Side-chain swaps in a nanobody against a YgiT-type zinc finger protein

Target, a YgiT-type zinc finger domain protein from Pseudomonadota: MQKCEICGGREFRQEEVDDVFRVGSRYVLVEHIPATVCVQCGERSFDAATAESLRKRLNEGEQRSARKVELEVFAY

Starting nanobody: EVQLVESGGGLVQTGDSLRLSCAASGSIFARSAFAWFRQAPGKQRELVARVGSDDGTYYADFAKVRFTISRDTAKQTVYLQMSSLRPEDTAVYYCAVKVGFERYWGQGTQVTVSS

Backbone model:
């Protein structure tokens, strides 16, 4: 039986999530990613097909339909 | 590169309070999920508390009453406030953050609670 690798919970929901990925020196926000979310602690996971698609698309560099947003960066 | 540095551990007495800090760099702090884990000698590492990017929190049963996780975005620091410490809380405490597909860990800070 599958359980959450972080908290050990056994209940999950499927939902779309937004997440930020580091590509070289850049950060890329990806919206509406299919994810499995632990009901107990909120930990997100992506199946292998989703992860592979994300890696491929993030590394292409030619997504001209993407919009850009600015992020402030603070050094401690 | 994501870096996490824990601090605030030490030797304390039963009943004392202690605040652990985790300084984070190289991540988008406000959009990242953070957690504290602990590992006592000869035992498996276990979750203590988690705070998500939405500021939602989760605590292990042993921590629900006595520990509080929080974050300070301006300082890019995550805290674990521990109260009413007991000898069984003795462990190395690790901060962790998930960025994309990977989880990053700090080096850990030792907490020792004497009776």
């Amino acid at each position: 039986m599958q359980k959450c690798e972080i908290c050990g919970g056994r209940e999950f929901r499927q939902e779309e999530v937004d997440d930020v990925f580091r590509v070289g020196s850049r950060y890329v926000l990806v919206e509406h990613i299919p994810a499995t979310v632990c009901v107990q602690c909120g930990e997100r996971s992506f199946d292998a097909a989703t992860a592979e698609s994300l890696r491929k698309r993030l590394n292409e560099g030619e997504q001209r339909s993407a919009r850009k947003v600015e992020l402030e960066v603070f050094a401690y | 590169e994501v870096q996490l540095v824990e601090s605030g551990g030490g030797l304390v007495q039963t009943g004392d309070s202690l605040r652990l800090s985790c300084a984070a760099s190289g991540s988008i702090f406000a959009r990242s999920a953070f957690a504290w884990f602990r590992q006592a000698p000869g035992k498996q590492r276990e979750l203590v508390a988690r705070v998500g990017s939405d500021d939602g929190t989760y605590y292990a049963d042993f921590a629900k009453v006595r520990f509080t996780i929080s974050r300070d975005t301006a300082k890019q620091t995550v805290y674990l406030q521990m109260s009413s410490l007991r000898p069984e809380d003795t462990a190395v405490y690790y901060c962790a953050v998930k960025v994309g597909f990977e989880r990053y860990w700090g080096q850990g800070t030792q907490v020792t609670v004497s009776s």

The target site includes strand residues Val20, Phe21, Arg22, Tyr27, Glu43 and Arg44, loop residues Ile6, Cys7, Gln40, Cys41, Phe46 and Leu71, and helical Ala51, Leu54 and Arg55. Numbering is sequential along each chain, with no antibody scheme. Every structure and every gain, loss or tie here is computed, not measured. Each variant is compared with the parent sequence, the best design so far.

Does F29I give a stronger binder, a weaker binder or no change?

Prediction: a weaker binder. Phe29 in CDR1 has no steady target contact, yet the variant cannot be placed with confidence. The contacts do not explain the loss.

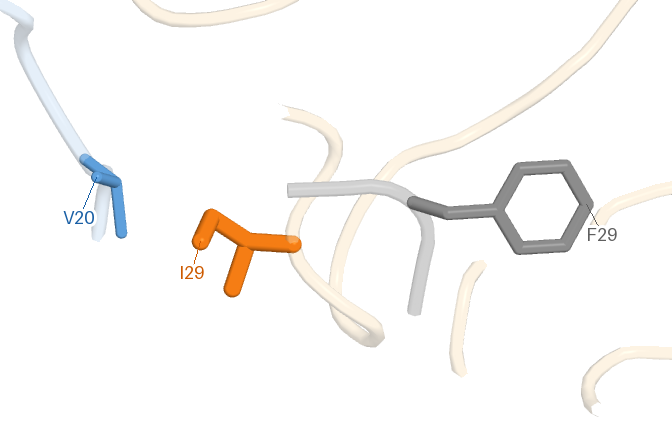
F29I near target Val20, with the old side chain gray, the new one orange and target residues blue. In every panel, a dashed line is a polar contact in that particular model; the discussion ignores those that don't recur across predictions.

Does Y58D+V99N weaken or strengthen the grip?

Prediction: it weakens it. Tyr58 in CDR2 lies against target Cys7, Gln40 and Cys41 and hydrogen-bonds to Gln40, while Val99 in CDR3 has no lasting contact. The variant's pose is uncertain. Losing the ring may matter, but the two swaps cannot be separated.

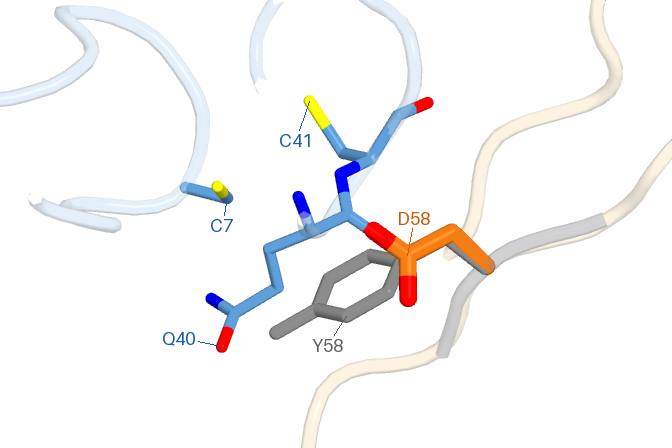
Y58D by target Cys7, Gln40 and Cys41, with the variant laid onto the earlier pose.

Does I28L make the binder stick better?

Prediction: no, binding stays roughly where it was. Ile28 in CDR1 rests on target Val20 and Tyr27. Leucine, equally large but differently branched, keeps only Val20, at no evident cost.

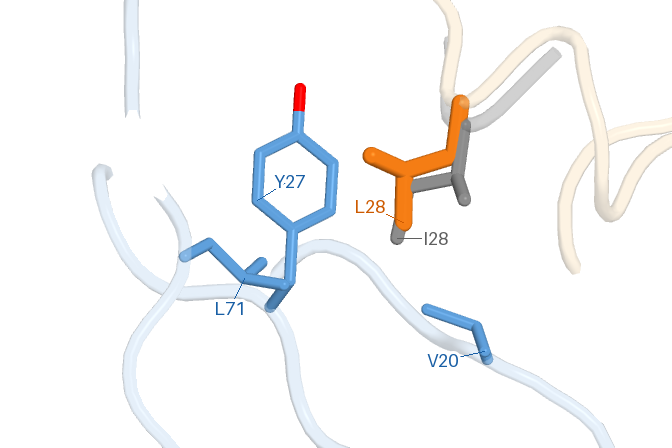
I28L with target Val20, Tyr27 and Leu71.

Is the G100K variant stronger, weaker or unchanged?

Prediction: weaker. Gly100 in CDR3 grazes target Val20, Phe21 and Phe46, and with lysine no reliable pose emerges. A long, charged side chain probably fits poorly so close to these nonpolar residues.

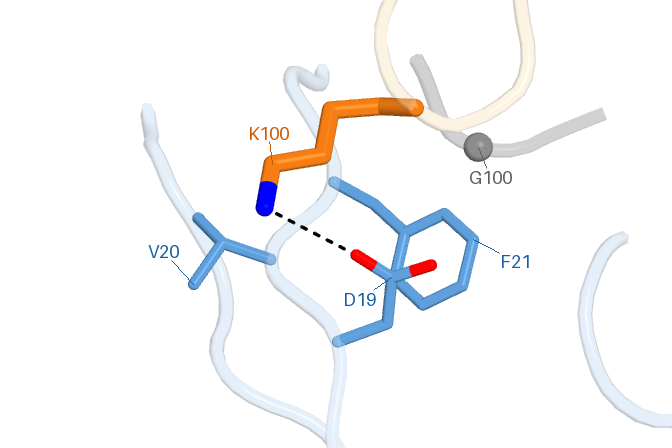
G100K with target Asp19, Val20 and Phe21.

Does F101M loosen or tighten the hold?

Prediction: neither, the hold is essentially unchanged. Phe101 in CDR3 nestles among target Phe21, Phe46, Ala51, Leu54 and Arg55. Methionine retains only Phe46 and Ala51, suggesting that a flexible nonpolar chain can stand in for the ring.

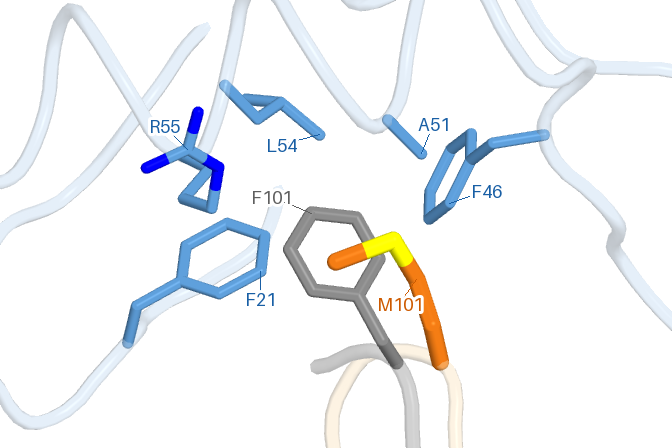
F101M with target Phe21, Phe46, Ala51, Leu54 and Arg55.

Does G56S+V99I improve binding?

Prediction: yes, it improves binding. Position 56 in CDR2 has no steady contact before or after. Ile99, one carbon larger than valine, now brushes target Val20, Arg22 and Tyr27, and binder Gly100 gains a backbone-to-backbone hydrogen bond with Val20. CDR3 may be better seated, though neither swap is tested alone. Both enter the parent sequence.

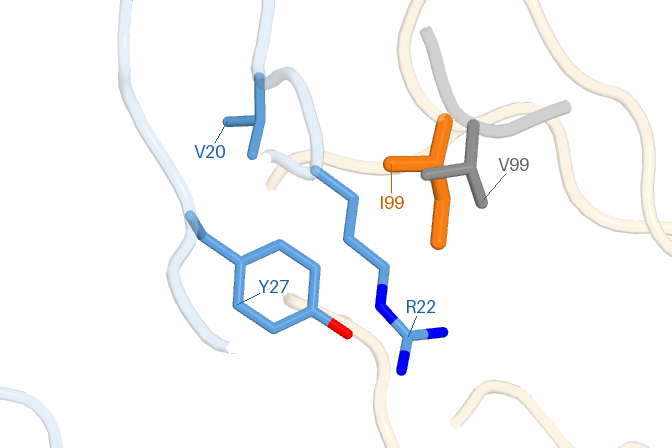
V99I with target Val20, Arg22 and Tyr27.

Where does Y58N belong: stronger, weaker or no change?

Prediction: much weaker. This swap alone removes the ring lying against target Cys7, Gln40 and Cys41, and the pose becomes unreliable. Asparagine can form hydrogen bonds, but probably cannot replace tyrosine's reach and broad surface.

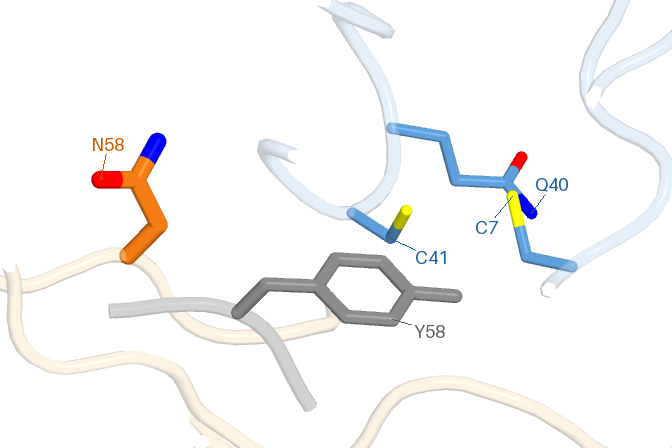
Y58N with target Cys7, Gln40 and Cys41.

Does S32L weaken or strengthen the grip?

Prediction: it strengthens it. Neither serine nor leucine at this CDR1 position makes steady target contact, but binder Glu1 gains a salt bridge to target Arg22. The effect appears indirect, perhaps through loop shape. Leu32 joins the parent sequence.

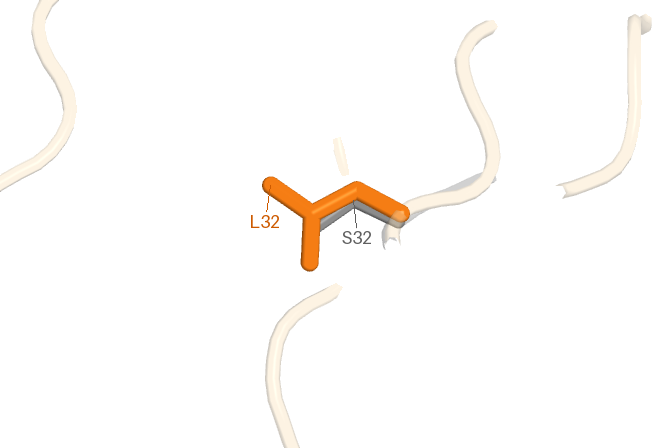
S32L, with no target residue close enough to be drawn.

Does S53N help the binder stick?

Prediction: no, binding stays about level. Serine and asparagine, both small and polar, only skim target Arg44 from this CDR2 position, so little changes.

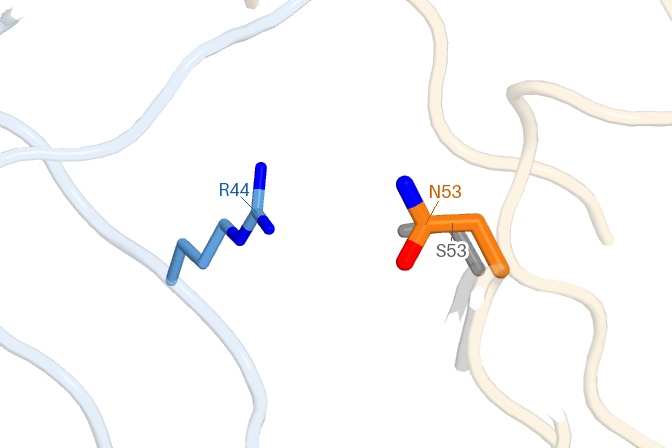
S53N with target Arg44.

Does S27V+I28V give a stronger binder, a weaker one or no change?

Prediction: a weaker one. In CDR1, binder position 27 trades a faint touch on target Leu71 for one on target Tyr27. Ile28, which in this parent meets target Val20, Tyr27 and Leu71, loses Val20 on becoming valine. Binder Gly26 gains a backbone hydrogen bond to target Tyr27, evidently without compensating. This variant alone cannot show which swap is responsible.

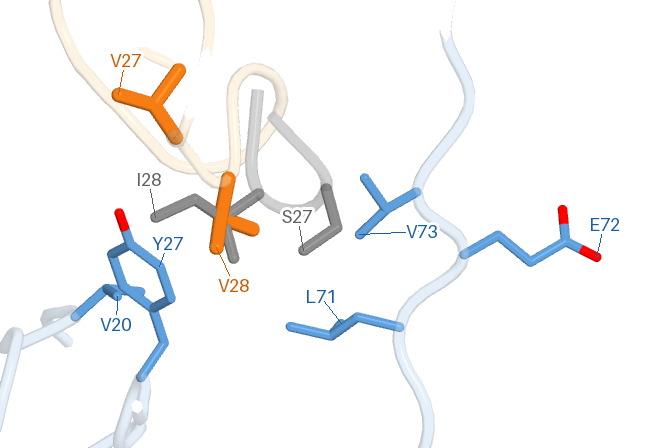
S27V+I28V with target Val20, Tyr27 and Leu71.

Does I99W loosen or tighten the hold?

Prediction: it loosens it greatly. Ile99 lightly touches target Val20, Arg22 and Tyr27, whereas the tryptophan variant has no dependable pose. The large, rigid double ring is probably too bulky here.

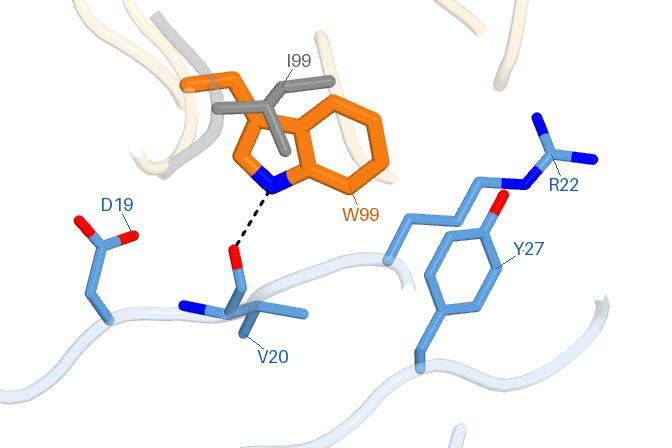
I99W with target Asp19, Val20, Arg22 and Tyr27.

Does S27F improve binding?

Prediction: no, binding is about the same. Binder Ser27 only grazes target Leu71, while phenylalanine leans on target Tyr27, which also gains a hydrogen bond from the binder's Gly26 backbone. Binder Arg31 loses its contact with target Val20, so gains and losses may cancel.

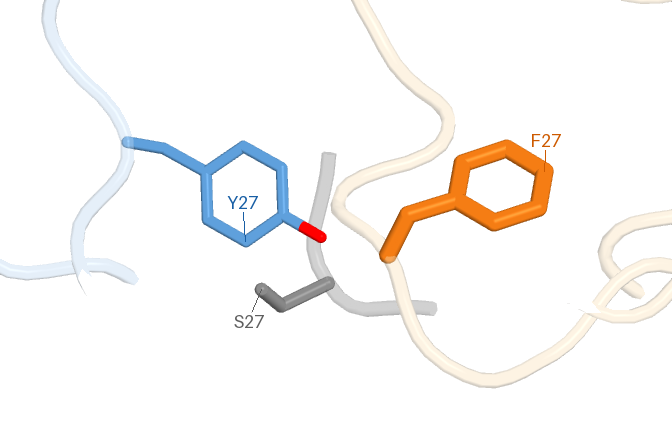
S27F by target Tyr27, with the old binder laid onto the new pose.

Is I28V by itself stronger, weaker or unchanged?

Prediction: stronger. Valine keeps all of isoleucine's partners, target Val20, Tyr27 and Leu71, and binder Ile99 now settles against target Phe21. The smaller side chain may let the loops sit more snugly. The loss with S27V+I28V therefore points to S27V, at least in that pairing. Val28 enters the parent sequence.

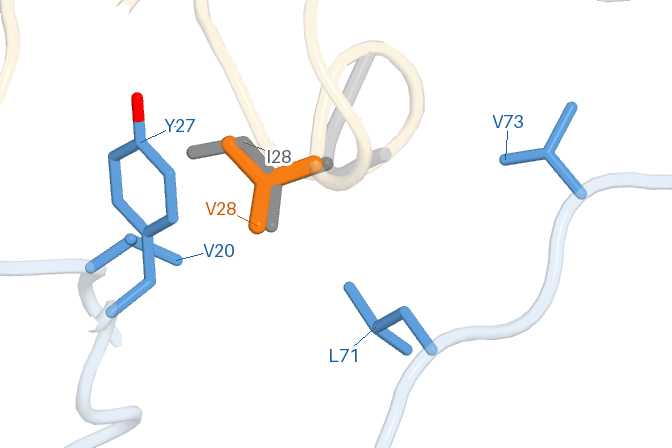
I28V with target Val20, Tyr27, Leu71 and Val73.

Does G26V+F101M weaken or strengthen the grip?

Prediction: it strengthens it. In CDR1, Val26 reaches target Tyr27, where Gly26 has no steady contact in the parent. Met101 this time keeps all of phenylalanine's partners, target Phe21, Phe46, Ala51, Leu54 and Arg55, and binder Val2 comes to rest on target Arg22. Added nonpolar contact may explain the gain. F101M alone is neutral in an earlier parent, which hints at Val26 without isolating it. Both swaps are carried forward.

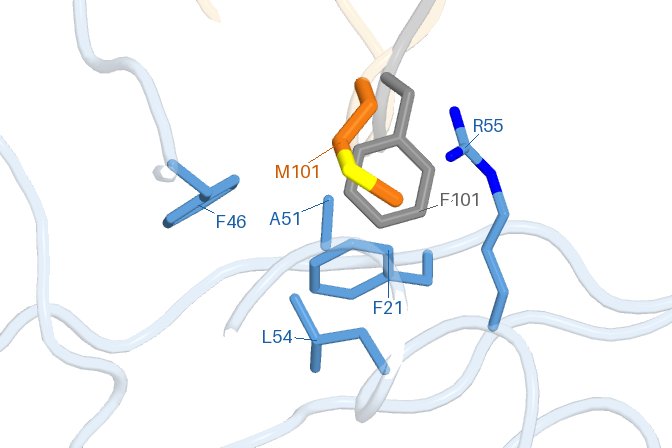
F101M with target Phe21, Phe46, Ala51, Leu54 and Arg55.

Does F29I make this parent stick better?

Prediction: no, binding stays roughly where it was. Position 29 again has no steady contact. Binder Leu32 picks up target Val20, while Glu1 loses its salt bridge to target Arg22 and Met101 loses target Arg55. The same swap weakens predicted binding in the starting design, so its effect depends on the surrounding sequence.

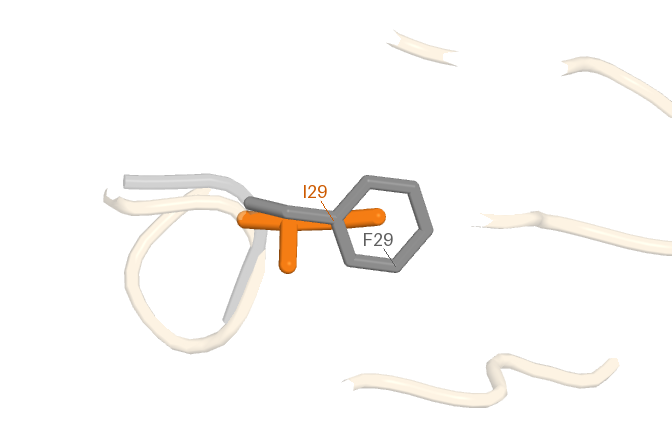
F29I, with no target residue close enough to be drawn.

Where does I99Y belong: stronger, weaker or no change?

Prediction: much weaker. Ile99 sits against target Phe21 and Tyr27, and tyrosine keeps only Tyr27. The salt bridge from binder Glu1 to target Arg22 also goes, although binder Tyr104 now hydrogen-bonds to Arg22 and Lys98 presses against target Glu43. As with tryptophan, an aromatic ring seems too large for this spot.

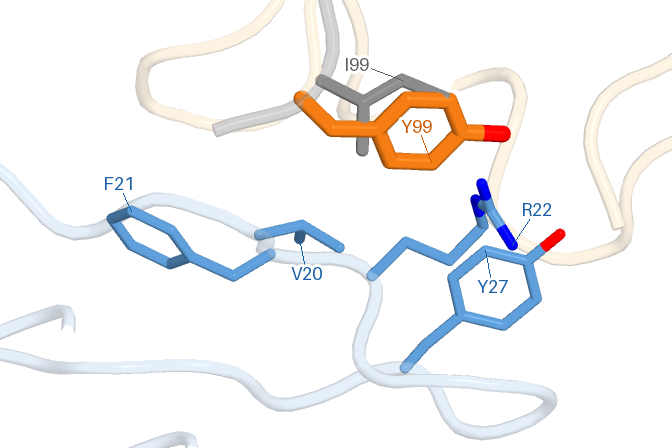
I99Y with target Val20, Phe21, Arg22 and Tyr27.

Does S27D+Y58N loosen or tighten the hold?

Prediction: it loosens it greatly. Binder position 27 just brushes target Tyr27 either way. Asn58 still meets target Gln40 and Cys41 and hydrogen-bonds to the Gln40 backbone, but loses Cys7. Binder Leu47 also loses Cys7, and binder Arg50 loses its hydrogen bond to the Cys41 backbone and lies near the like-charged target Arg44. Binder Val2 leaves target Arg22, while Leu32 gains target Val20. Y58N alone causes a large predicted loss earlier, making it the likelier cause.

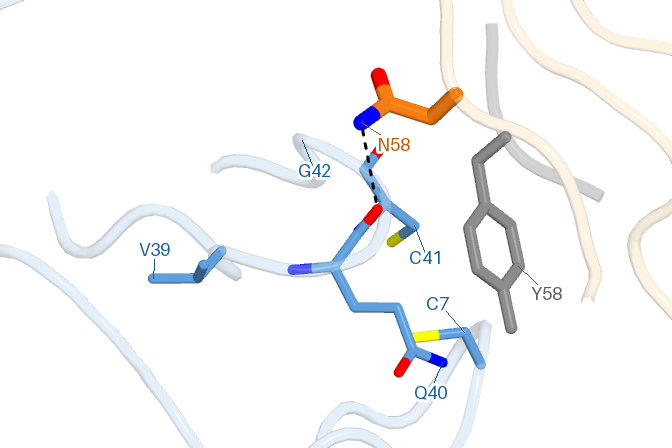
Y58N with target Cys7, Gln40, Cys41 and Gly42.

The best design carries G26V+I28V+S32L+G56S+V99I+F101M. It is predicted to bind far better than the start, with moderate confidence in its interface.

Final nanobody: EVQLVESGGGLVQTGDSLRLSCAASVSVFARLAFAWFRQAPGKQRELVARVGSDDSTYYADFAKVRFTISRDTAKQTVYLQMSSLRPEDTAVYYCAVKIGMERYWGQGTQVTVSS

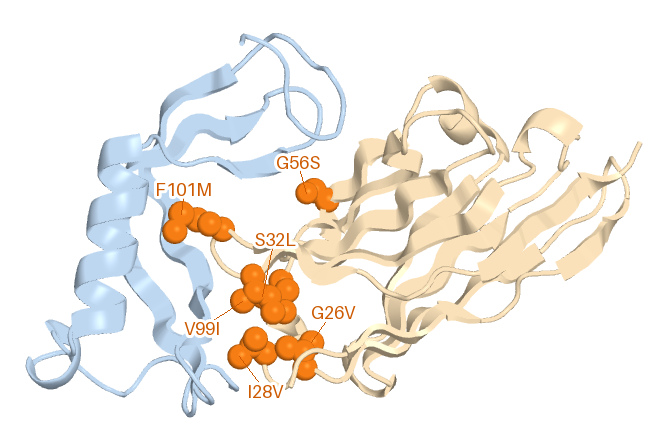
The final complex, with the target pale blue, the binder pale orange and side chains that differ from the start as orange spheres.

What does this target want from a binder? The predictions favor modest nonpolar side chains over target Val20, Phe21, Tyr27 and Leu71: valine at binder positions 26 and 28 and isoleucine at 99. They favor keeping Gly100, whose backbone pairs with target Val20, and methionine or phenylalanine at 101, between target Phe21, Phe46 and the helix. Leucine at 32 appears to help indirectly.

At the target's cysteine-bearing loops, the predictions favor Tyr58, which offers both a broad ring and a hydrogen bond. Binder Phe37 and Leu47 cover target Ile6, and binder Arg50, Lys98 and Arg103 form salt bridges with target Glu43. These five are never swapped, so their importance is inferred from contacts alone.

The predictions argue against short polar residues at binder position 58, large aromatic rings at 99, lysine at 100, and valine at 27 alongside Val28.